# Designing an antibody Fv against a Vibrio tRNA methyltransferase

The target is tRNA (adenine-N(6)-)-methyltransferase from Vibrio, possibly a single domain of it.

Target sequence: MQHQALIERIPQLLEPDGVASFILPKAEGEDFIVLAKQAGLFVGRYCQVQPTTEKPVHRLLFELHLSPCLPVETRLVIREQQGYSEAFCQLTRDFYLKMS

Starting Fv, numbered sequentially along each chain: VH: QVQLTESGPGLVAPSQSLSITCTVSGFSLTNYAVHWVRQPPGKGLEWLVVIYINGNTDYNSALKSRLSISKDNSKSQVFLKMNSLQTDDTAMYYCARFPSFEYWGQGTTLTVSS VL: DIELTQSPATLSVTPGDSVSLSCRASQSVRSFLHWYQQKSHESPRLLIKYASQSASGIPSRFSGSGSGTDFTLSINSVETEDFGMYFCQQAYYYPWTFGGGTKLEIK

Folding the sequences together gives this model.
Amino acid sequence: MQHQALIERIPQLLEPDGVASFILPKAEGEDFIVLAKQAGLFVGRYCQVQPTTEKPVHRLLFELHLSPCLPVETRLVIREQQGYSEAFCQLTRDFYLKMS
Amino acid sequence: QVQLTESGPGLVAPSQSLSITCTVSGFSLTNYAVHWVRQPPGKGLEWLVVIYINGNTDYNSALKSRLSISKDNSKSQVFLKMNSLQTDDTAMYYCARFPSFEYWGQGTTLTVSS
Amino acid sequence: DIELTQSPATLSVTPGDSVSLSCRASQSVRSFLHWYQQKSHESPRLLIKYASQSASGIPSRFSGSGSGTDFTLSINSVETEDFGMYFCQQAYYYPWTFGGGTKLEIK
């Protein structure tokens, strides 16, 4: 599993104020966070991602820090009954070109 | 080359205190957590404590009142202290590097005896 | 604390035999389970990390499987240097805990 090797490298690759960002499947992300905490890293922003309001969380987006920080938990729904959620649309609004 | 080496007093009387040093080379204590594990003669392994890269710690709760851990990053040393020693603290004491203890020291024996 | 129960306690085999060692956790440790070999008067040697990943330099005859609560270390065609003690260790909940061990000995 490459995740353990990556976590081992994070302290070596980050500046003291640096932040590492990750997107992982939910279960894999939960395990990654356990490993990161055991390495002494801190979780900053932490977002649970649902495809729709009716479907369970399937992805985690999160930040890891070398220094203590207050975690900020959020939830993002990608699609609602009528299309993309307002939060997802706002996140993507400034994209230059959308590919299909 | 990654190495960890434990050094300690060897023989200590009951009720006294222990100080053991783990000296590391081939890596920085600012990049890897270090753990202490002990093994009584002829018995299994018992996890004691970790010190993280930032100096935070977690202790085995059964021993927390008697243990302390610290480090000096510039000297590449981790220090384990244990108070109120009893004969059942007799064991081999190892330091090991996180993650998944691929690297262990050779251990140092502590005997607690009158 | 998570209890790890290893079975059998002793396994007597002839070189060339294939064997399986069991480790059962009292509650799920997901894949955070490691296997070690320890010979007399030596430090533990990591064999398998995270249930199924081979540690650096470990012969391919060693393999691990399982997740959650039930884990297996397999040794395909045991060699004379493989005799010794084998421990499992969980690294999901503090305190990290070790199994009581399986002794692999020559028949």
């Amino acid at each position: 599993m490459q995740h353990q090797a990556l976590i081992e490298r994070i302290p070596q690759l980050l500046e003291p104020d640096g932040v590492a960002s990750f997107i992982l499947p939910k279960a894999e992300g939960e395990d990654f966070i356990v490993l990161a905490k055991q390495a002494g890293l801190f979780v900053g922003r932490y977002c649970q991602v649902q495809p729709t309001t009716e479907k369970p969380v399937h992805r985690l987006l999160f930040e890891l820090h070398l220094s203590p920080c207050l975690p900020v938990e959020t939830r993002l729904v990608i699609r609602e009954q009528q299309g993309y959620s307002e939060a997802f649309c706002q996140l993507t609004r400034d994209f230059y070109l959308k590919m299909s | 080359q990654v190495q960890l080496t434990e050094s300690g007093p060897g023989l200590v009387a009951p009720s006294q205190s222990l100080s053991i040093t783990c000296t590391v080379s081939g890596f920085s204590l600012t990049n890897y957590a270090v753990h202490w594990v002990r093994q009584p003669p002829g018995k299994g392994l018992e996890w004691l404590v970790v010190i993280y890269i930032n100096g935070n710690t977690d202790y085995n709760s059964a021993l927390k009142s008697r243990l302390s851990i610290s480090k000096d990053n510039s000297k590449s040393q981790v220090f384990l202290k244990m108070n109120s020693l009893q004969t059942d603290d007799t064991a081999m004491y190892y330091c090991a590097r996180f993650p998944s203890f691929e690297y262990w020291g050779q251990g140092t024996t502590l005997t607690v005896s009158s | 604390d998570i209890e790890l129960t290893q079975s059998p306690a002793t396994l007597s085999v002839t070189p060339g035999d294939s064997v399986s060692l069991s480790c059962r956790a009292s509650q799920s440790v997901r894949s955070f389970l490691h296997w070690y070999q320890q010979k007399s008067h030596e430090s533990p040697r990591l064999l398998i990390k995270y249930a199924s990943q081979s540690a650096s330099g470990i012969p391919s005859r060693f393999s691990g499987s399982g997740s959650g609560t039930d884990f297996t270390l397999s040794i395909n065609s045991v060699e004379t240097e493989d005799f010794g003690m084998y421990f499992c260790q969980q690294a999901y909940y503090y305190p990290w805990t070790f199994g009581g061990g399986t002794k692999l000995e020559i028949k």

All structures and binding outcomes here are computed predictions, not measurements.

## Design 1: VH Y52H

Modelling Y to H at VH position 52 suggests far poorer binding to the target. In the starting design, this CDR-H2 tyrosine lies against target Q38 and G40. With the smaller, more polar histidine, the Fv cannot be placed reliably, so no particular lost contact can be blamed. Tyrosine stays.

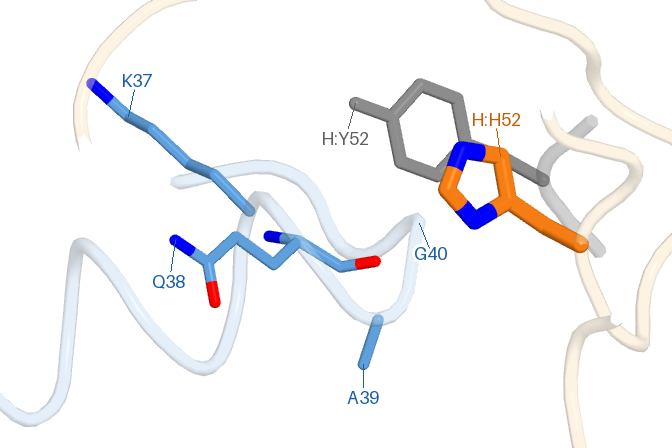
VH Y52H, with the old side chain in gray, the new one in orange, and target K37, Q38, A39 and G40 in blue. Here and below, any dashes link polar atoms that lie close in one sampled model; only those that persist from model to model count as bonds in the text.

## Design 2: VL Y94M

Swapped into the starting design, Y to M at VL position 94 impairs predicted binding. This CDR-L3 tyrosine only grazes target Q38, yet the methionine variant has no dependable binding pose. So faint a contact hardly explains the decline, although the ring may support the loop in a way that a flexible chain cannot. The mutation is dropped.

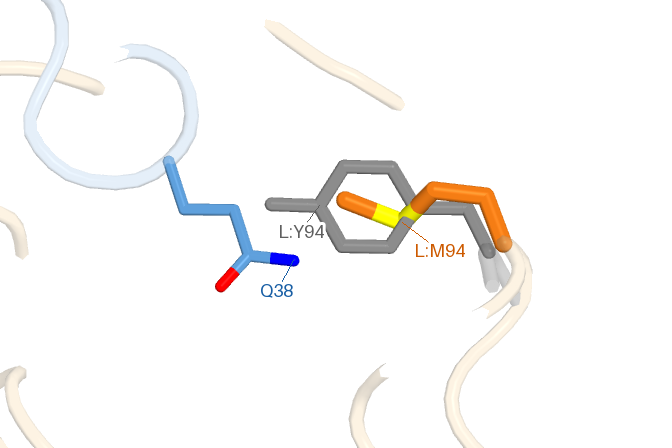
VL Y94M overlaid on the earlier design's pose, beside target Q38.

## Design 3: VL Y92R

The model suggests that Y to R at VL position 92 leaves affinity higher than before. The CDR-L3 tyrosine rests on target V34, whereas arginine forms a salt bridge with target D31. That aspartate already pairs with VL R30 in the starting design, and more positive charge plausibly suits this acidic spot. The variant becomes the best design so far.

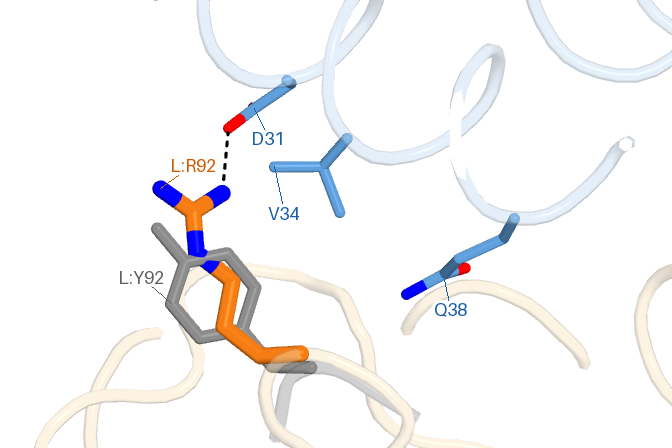
VL Y92R with target D31, V34 and Q38.

## Design 4: VH F98Y

F to Y at VH position 98, when placed in the best design so far, leaves predicted binding about where it was. Either ring in this CDR-H3 position sits against target Q38 and A39, so the added hydroxyl seems to contribute little. VH N56 picks up a contact with target F42 without evident benefit. Phenylalanine is retained.

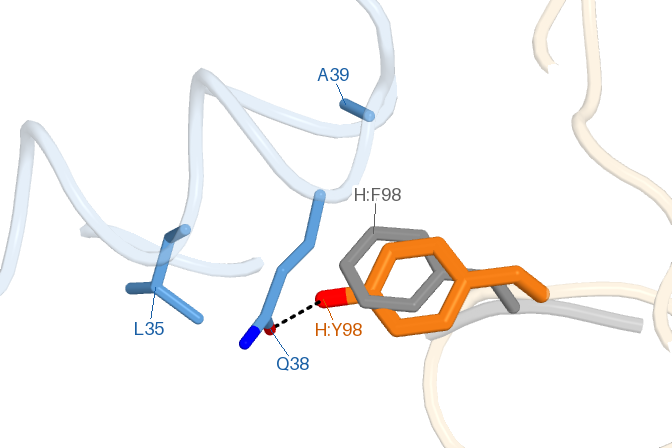
VH F98Y with target L35, Q38 and A39.

## Design 5: VH N31L

For N to L at VH position 31, computed affinity shows no real departure from the best design so far. The CDR-H1 asparagine touches target Q12, and leucine reaches target P11 as well. A nonpolar side chain is a reasonable partner for proline, but the broader contact brings no clear advantage, and asparagine stays.

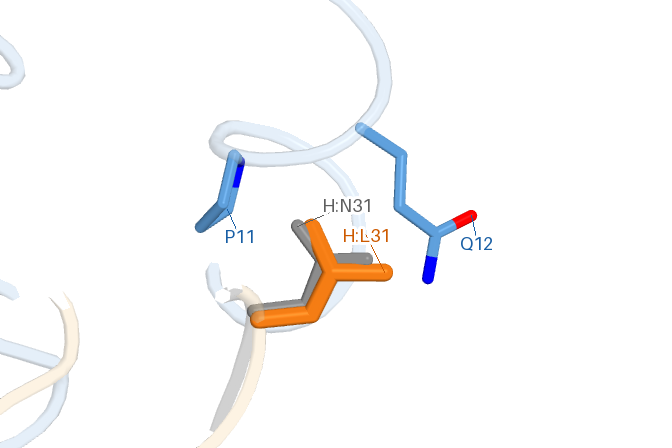
VH N31L beside target P11 and Q12.

## Design 6: VH Y52F

With Y to F at VH position 52, predicted binding strength is far lower than for the best design so far. Tyrosine contacts target Q38 and G40, while the phenylalanine variant cannot be docked with confidence. Only the hydroxyl is removed, which suggests that a polar tip matters, although the tyrosine shows no hydrogen bond to the target. The mutation is discarded.

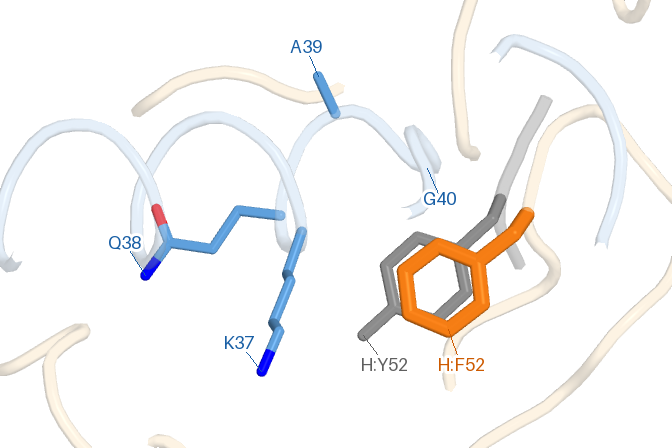
VH Y52F with target K37, Q38, A39 and G40.

## Design 7: VH Y52K

Modelling Y to K at VH position 52 suggests better binding to the target. Lysine keeps the tyrosine's contacts with target Q38 and G40 and adds A39. Its neighbour, VH I53, gains packing against target A39 and L41, along with a backbone-to-backbone hydrogen bond to A39.

A target helix ends here, and the free carbonyls at a helix's C-terminal end generally welcome positive charge. The slender lysine may also let CDR-H2 settle closer, while offering a long reach and a polar tip as tyrosine does. VH K52 is carried forward with VL R92 as the best design so far.

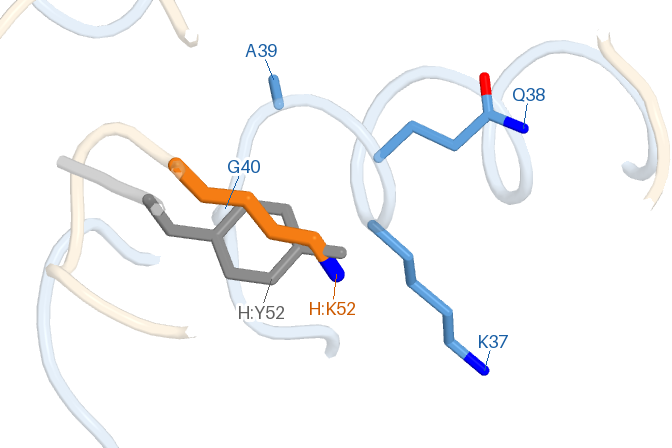
VH Y52K with target K37, Q38, A39 and G40.

## Design 8: VL A91G

Swapped into the best design so far, A to G at VL position 91 does not appreciably alter predicted binding. This CDR-L3 residue hydrogen-bonds to target Q38 through its backbone, and glycine does the same. The methyl group appears dispensable, but removing it gains nothing, so alanine stays.

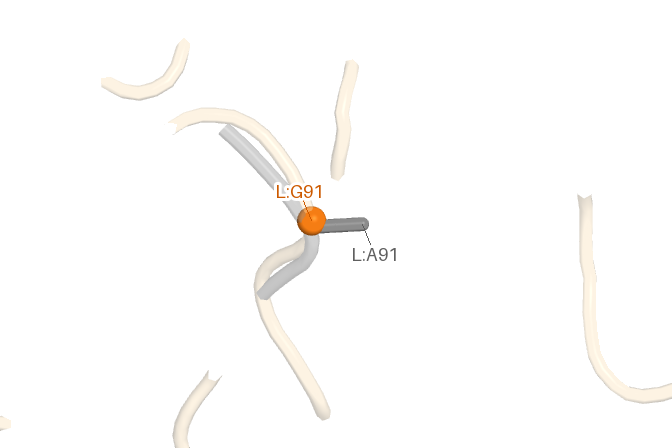
VL A91G, with no target residue near enough to be drawn.

## Design 9: VH Y32V

The model suggests that Y to V at VH position 32 leaves affinity roughly where it was. In the best design so far, this CDR-H1 tyrosine lies against target E8, and valine preserves the contact. VH R97 gains a salt bridge to E8 while VH P99 loses its contact with that glutamate, changes that may offset each other. Tyrosine is kept.

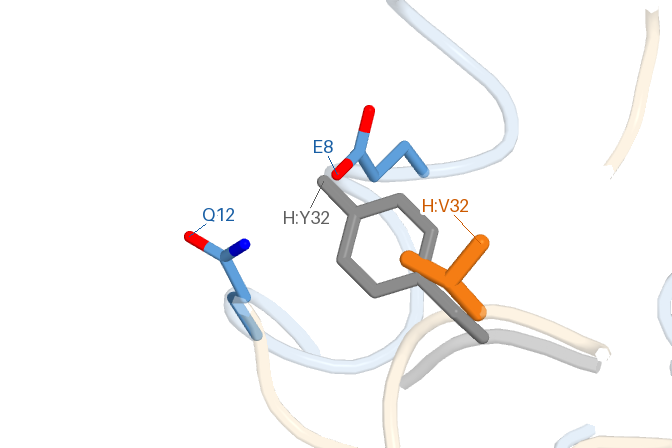
VH Y32V beside target E8 and Q12.

## Design 10: VH Y32H

Y to H at VH position 32, when placed in the best design so far, leaves expected binding essentially unchanged. Histidine also takes over the contact with target E8, while VH F98 loses touch with target L35 at no apparent cost. Position 32 seems to accept quite different side chains, and the mutation is not adopted.

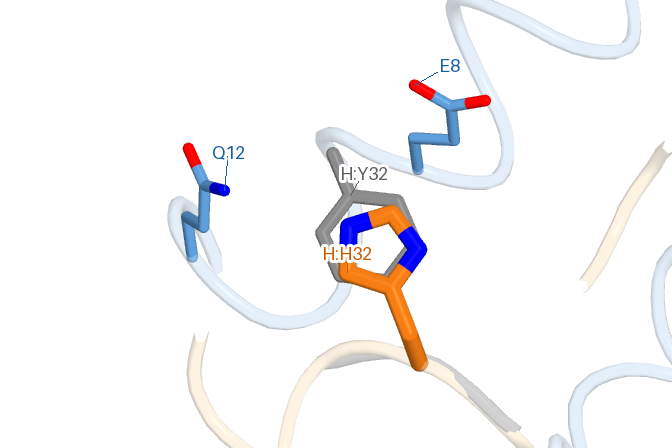
VH Y32H beside target E8 and Q12.

## Design 11: VH K52A

For K to A at VH position 52, computed affinity declines from the best design so far. Lysine lies along target Q38, A39 and G40, which alanine only brushes. Closer contact between VL Y94 and target Q38 does not make up the difference. The result suggests that lysine contributes something of its own, beyond removing the bulk of a ring, and it stays.

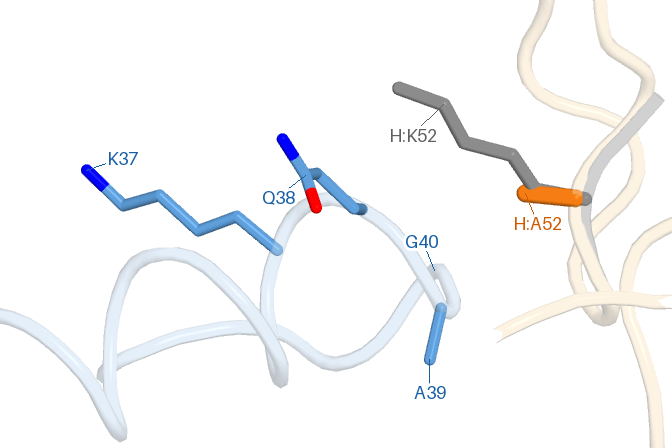
VH K52A with target K37, Q38, A39 and G40.

## Design 12: VL F32H

With F to H at VL position 32, predicted binding strength is far lower than for the best design so far. This CDR-L1 phenylalanine covers target D31, V34 and L35 on the face of a helix. The histidine variant has no reliable pose, perhaps because a smaller, polar ring is a poor match for valine and leucine. Phenylalanine is retained.

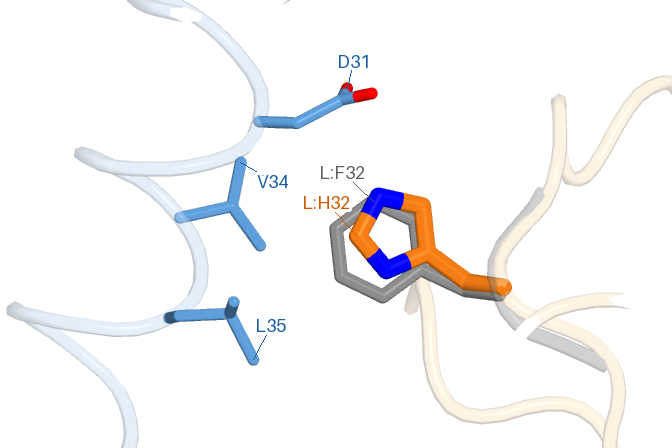
VL F32H overlaid on the earlier design's pose, with target D31, V34 and L35.

## Design 13: VL Y94L

Modelling Y to L at VL position 94 suggests poorer binding to the target. The tyrosine's glancing contact with target Q38 gives way to no persistent contact at all. As with methionine, hydrophobicity alone seems insufficient, which points to a role for the flat ring. The mutation is dropped.

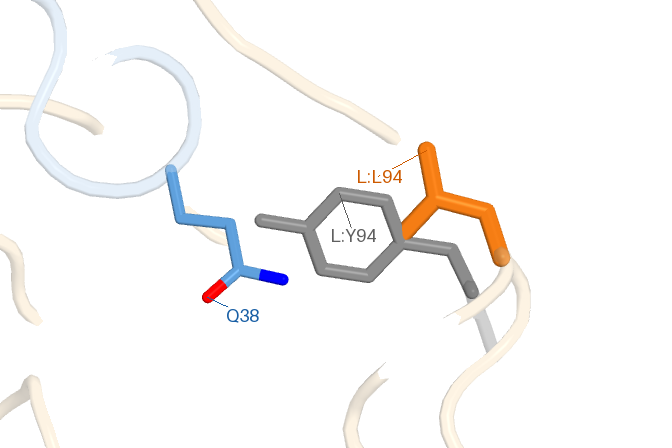
VL Y94L beside target Q38.

## Design 14: VH N31A

Swapped into the best design so far, N to A at VH position 31 makes no clear difference to predicted binding. Asparagine by now contacts target P11 and Q12, whereas alanine only skims these residues and target E8. Since neither leucine nor alanine shifts the outcome, this side chain probably carries little of the interface. Asparagine remains.

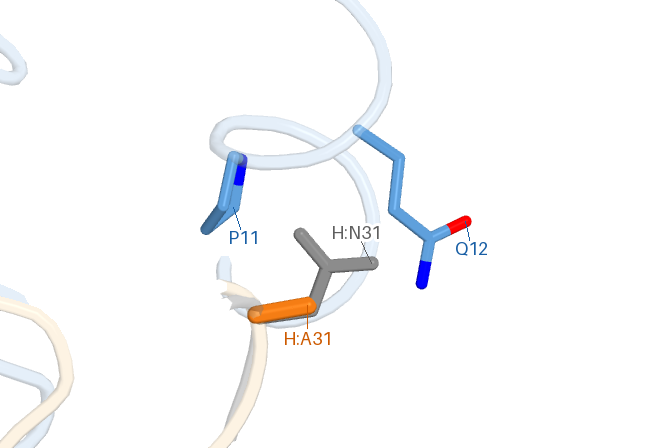
VH N31A beside target P11 and Q12.

## Design 15: VL F32A

The model suggests that F to A at VL position 32 leaves affinity much lower than before. The ring that covers target D31, V34 and L35 is gone, and no trustworthy pose emerges. Together with the histidine result, this implies that the patch needs a partner that is both large and nonpolar. Phenylalanine stays.

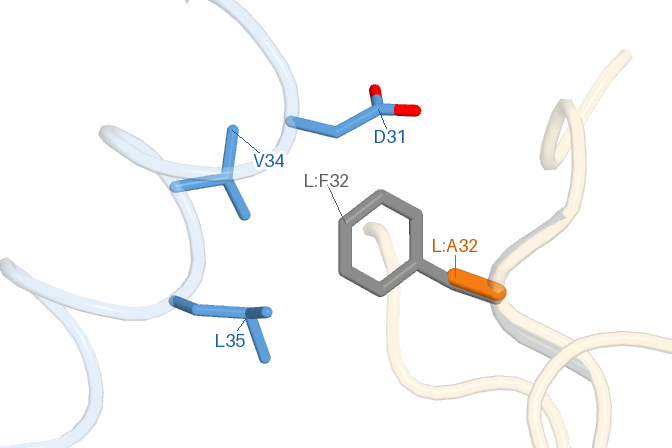
VL F32A overlaid on the earlier design's pose, with target D31, V34 and L35.

## Design 16: VL Y94F

Y to F at VL position 94, when placed in the best design so far, leaves predicted binding about where it was. Phenylalanine meets target Q38 more fully than tyrosine does. Nearby, VL R92 gains a hydrogen bond from its backbone to Q38 and loses a contact with target V34. Given the methionine and leucine results, the aromatic ring appears to matter and the hydroxyl does not. Tyrosine is kept.

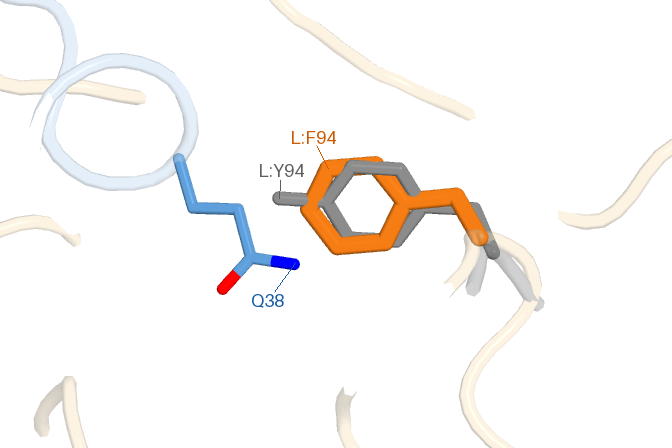
VL Y94F beside target Q38.

## Design 17: VH I53W

For I to W at VH position 53, computed affinity falls steeply from the best design so far. The CDR-H2 isoleucine nestles among target P11, A39, G40 and L41, with its backbone bonded to that of A39. Tryptophan hydrogen-bonds to the target backbone at A39 and G40 and rests against G40 and L66, giving up P11 and L41.

Elsewhere, VH K52 gains a hydrogen bond to the backbone of target K37, but VH N54 loses its packing against target G40 and F42, and VH F98 loses target L35. The bulky ring probably disturbs the loop's fit by more than the new bonds can repay. Isoleucine is retained.

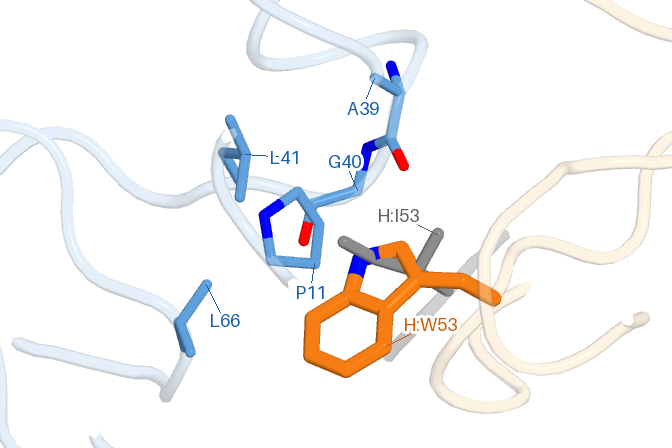
VH I53W with target P11, A39, G40, L41 and L66.

## Design 18: VL A91S

With A to S at VL position 91, predicted binding strength is about level with the best design so far. The hydrogen bond from this residue's backbone to target Q38 persists, as it does with glycine, and the serine hydroxyl adds no target contact. Alanine stays.

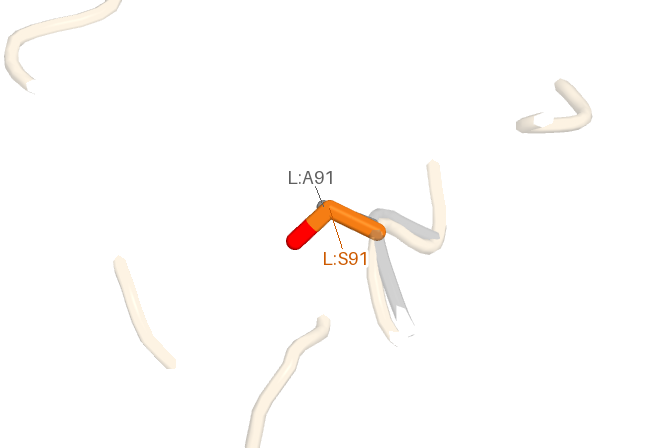
VL A91S, with no target residue near enough to be drawn.

## The final design

The best overall is design 7, which carries Y to R at VL position 92 and Y to K at VH position 52. It is predicted to bind far better than the starting Fv, with moderate confidence in the modelled interface.

Final sequence: VH: QVQLTESGPGLVAPSQSLSITCTVSGFSLTNYAVHWVRQPPGKGLEWLVVIKINGNTDYNSALKSRLSISKDNSKSQVFLKMNSLQTDDTAMYYCARFPSFEYWGQGTTLTVSS VL: DIELTQSPATLSVTPGDSVSLSCRASQSVRSFLHWYQQKSHESPRLLIKYASQSASGIPSRFSGSGSGTDFTLSINSVETEDFGMYFCQQARYYPWTFGGGTKLEIK

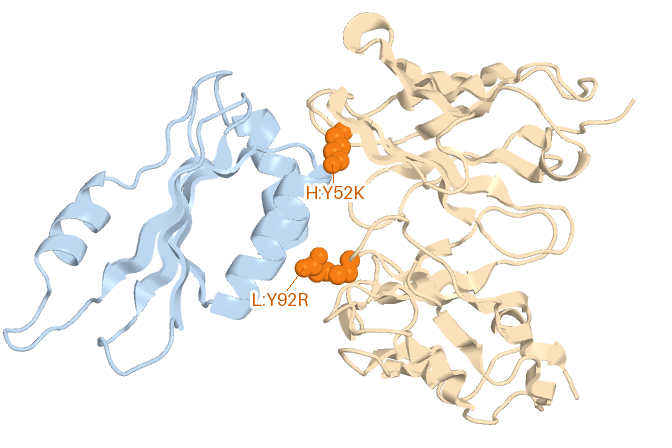
The final complex, with the target in pale blue, the binder in pale orange, and the side chains of VH K52 and VL R92 as orange spheres.

## What this target wants from a binder

The predictions favor a binder that covers the target helix from D31 to A39 and fits closely against the loop that follows. On the helix, they favor a large nonpolar ring at VL position 32, facing target V34 and L35. Arginine is preferred to tyrosine at VL position 92, possibly for its charge. That explanation is tentative, because its salt bridge to target D31 appears in design 3, while in the final complex it lies against target V34 instead.

At the end of the helix, the predictions favor a long side chain with a polar tip at VH position 52, with lysine the best of those tried, and isoleucine over tryptophan at VH position 53. They also favor an aromatic ring at VL position 94, despite its modest contact with the target.

VH positions 31 and 32 tolerate the mutations tried, VH position 98 accepts phenylalanine or tyrosine, and VL position 91 accepts alanine, glycine or serine. Other modelled contacts, including VL R30 with target D31, VL Y50 with target L35 and VL W96 with target Q38, remain untested.

The changes to avoid, according to the predictions, are a small or polar residue at VL position 32, methionine or leucine at VL position 94, histidine, phenylalanine or alanine at VH position 52, and the bulk of tryptophan at VH position 53.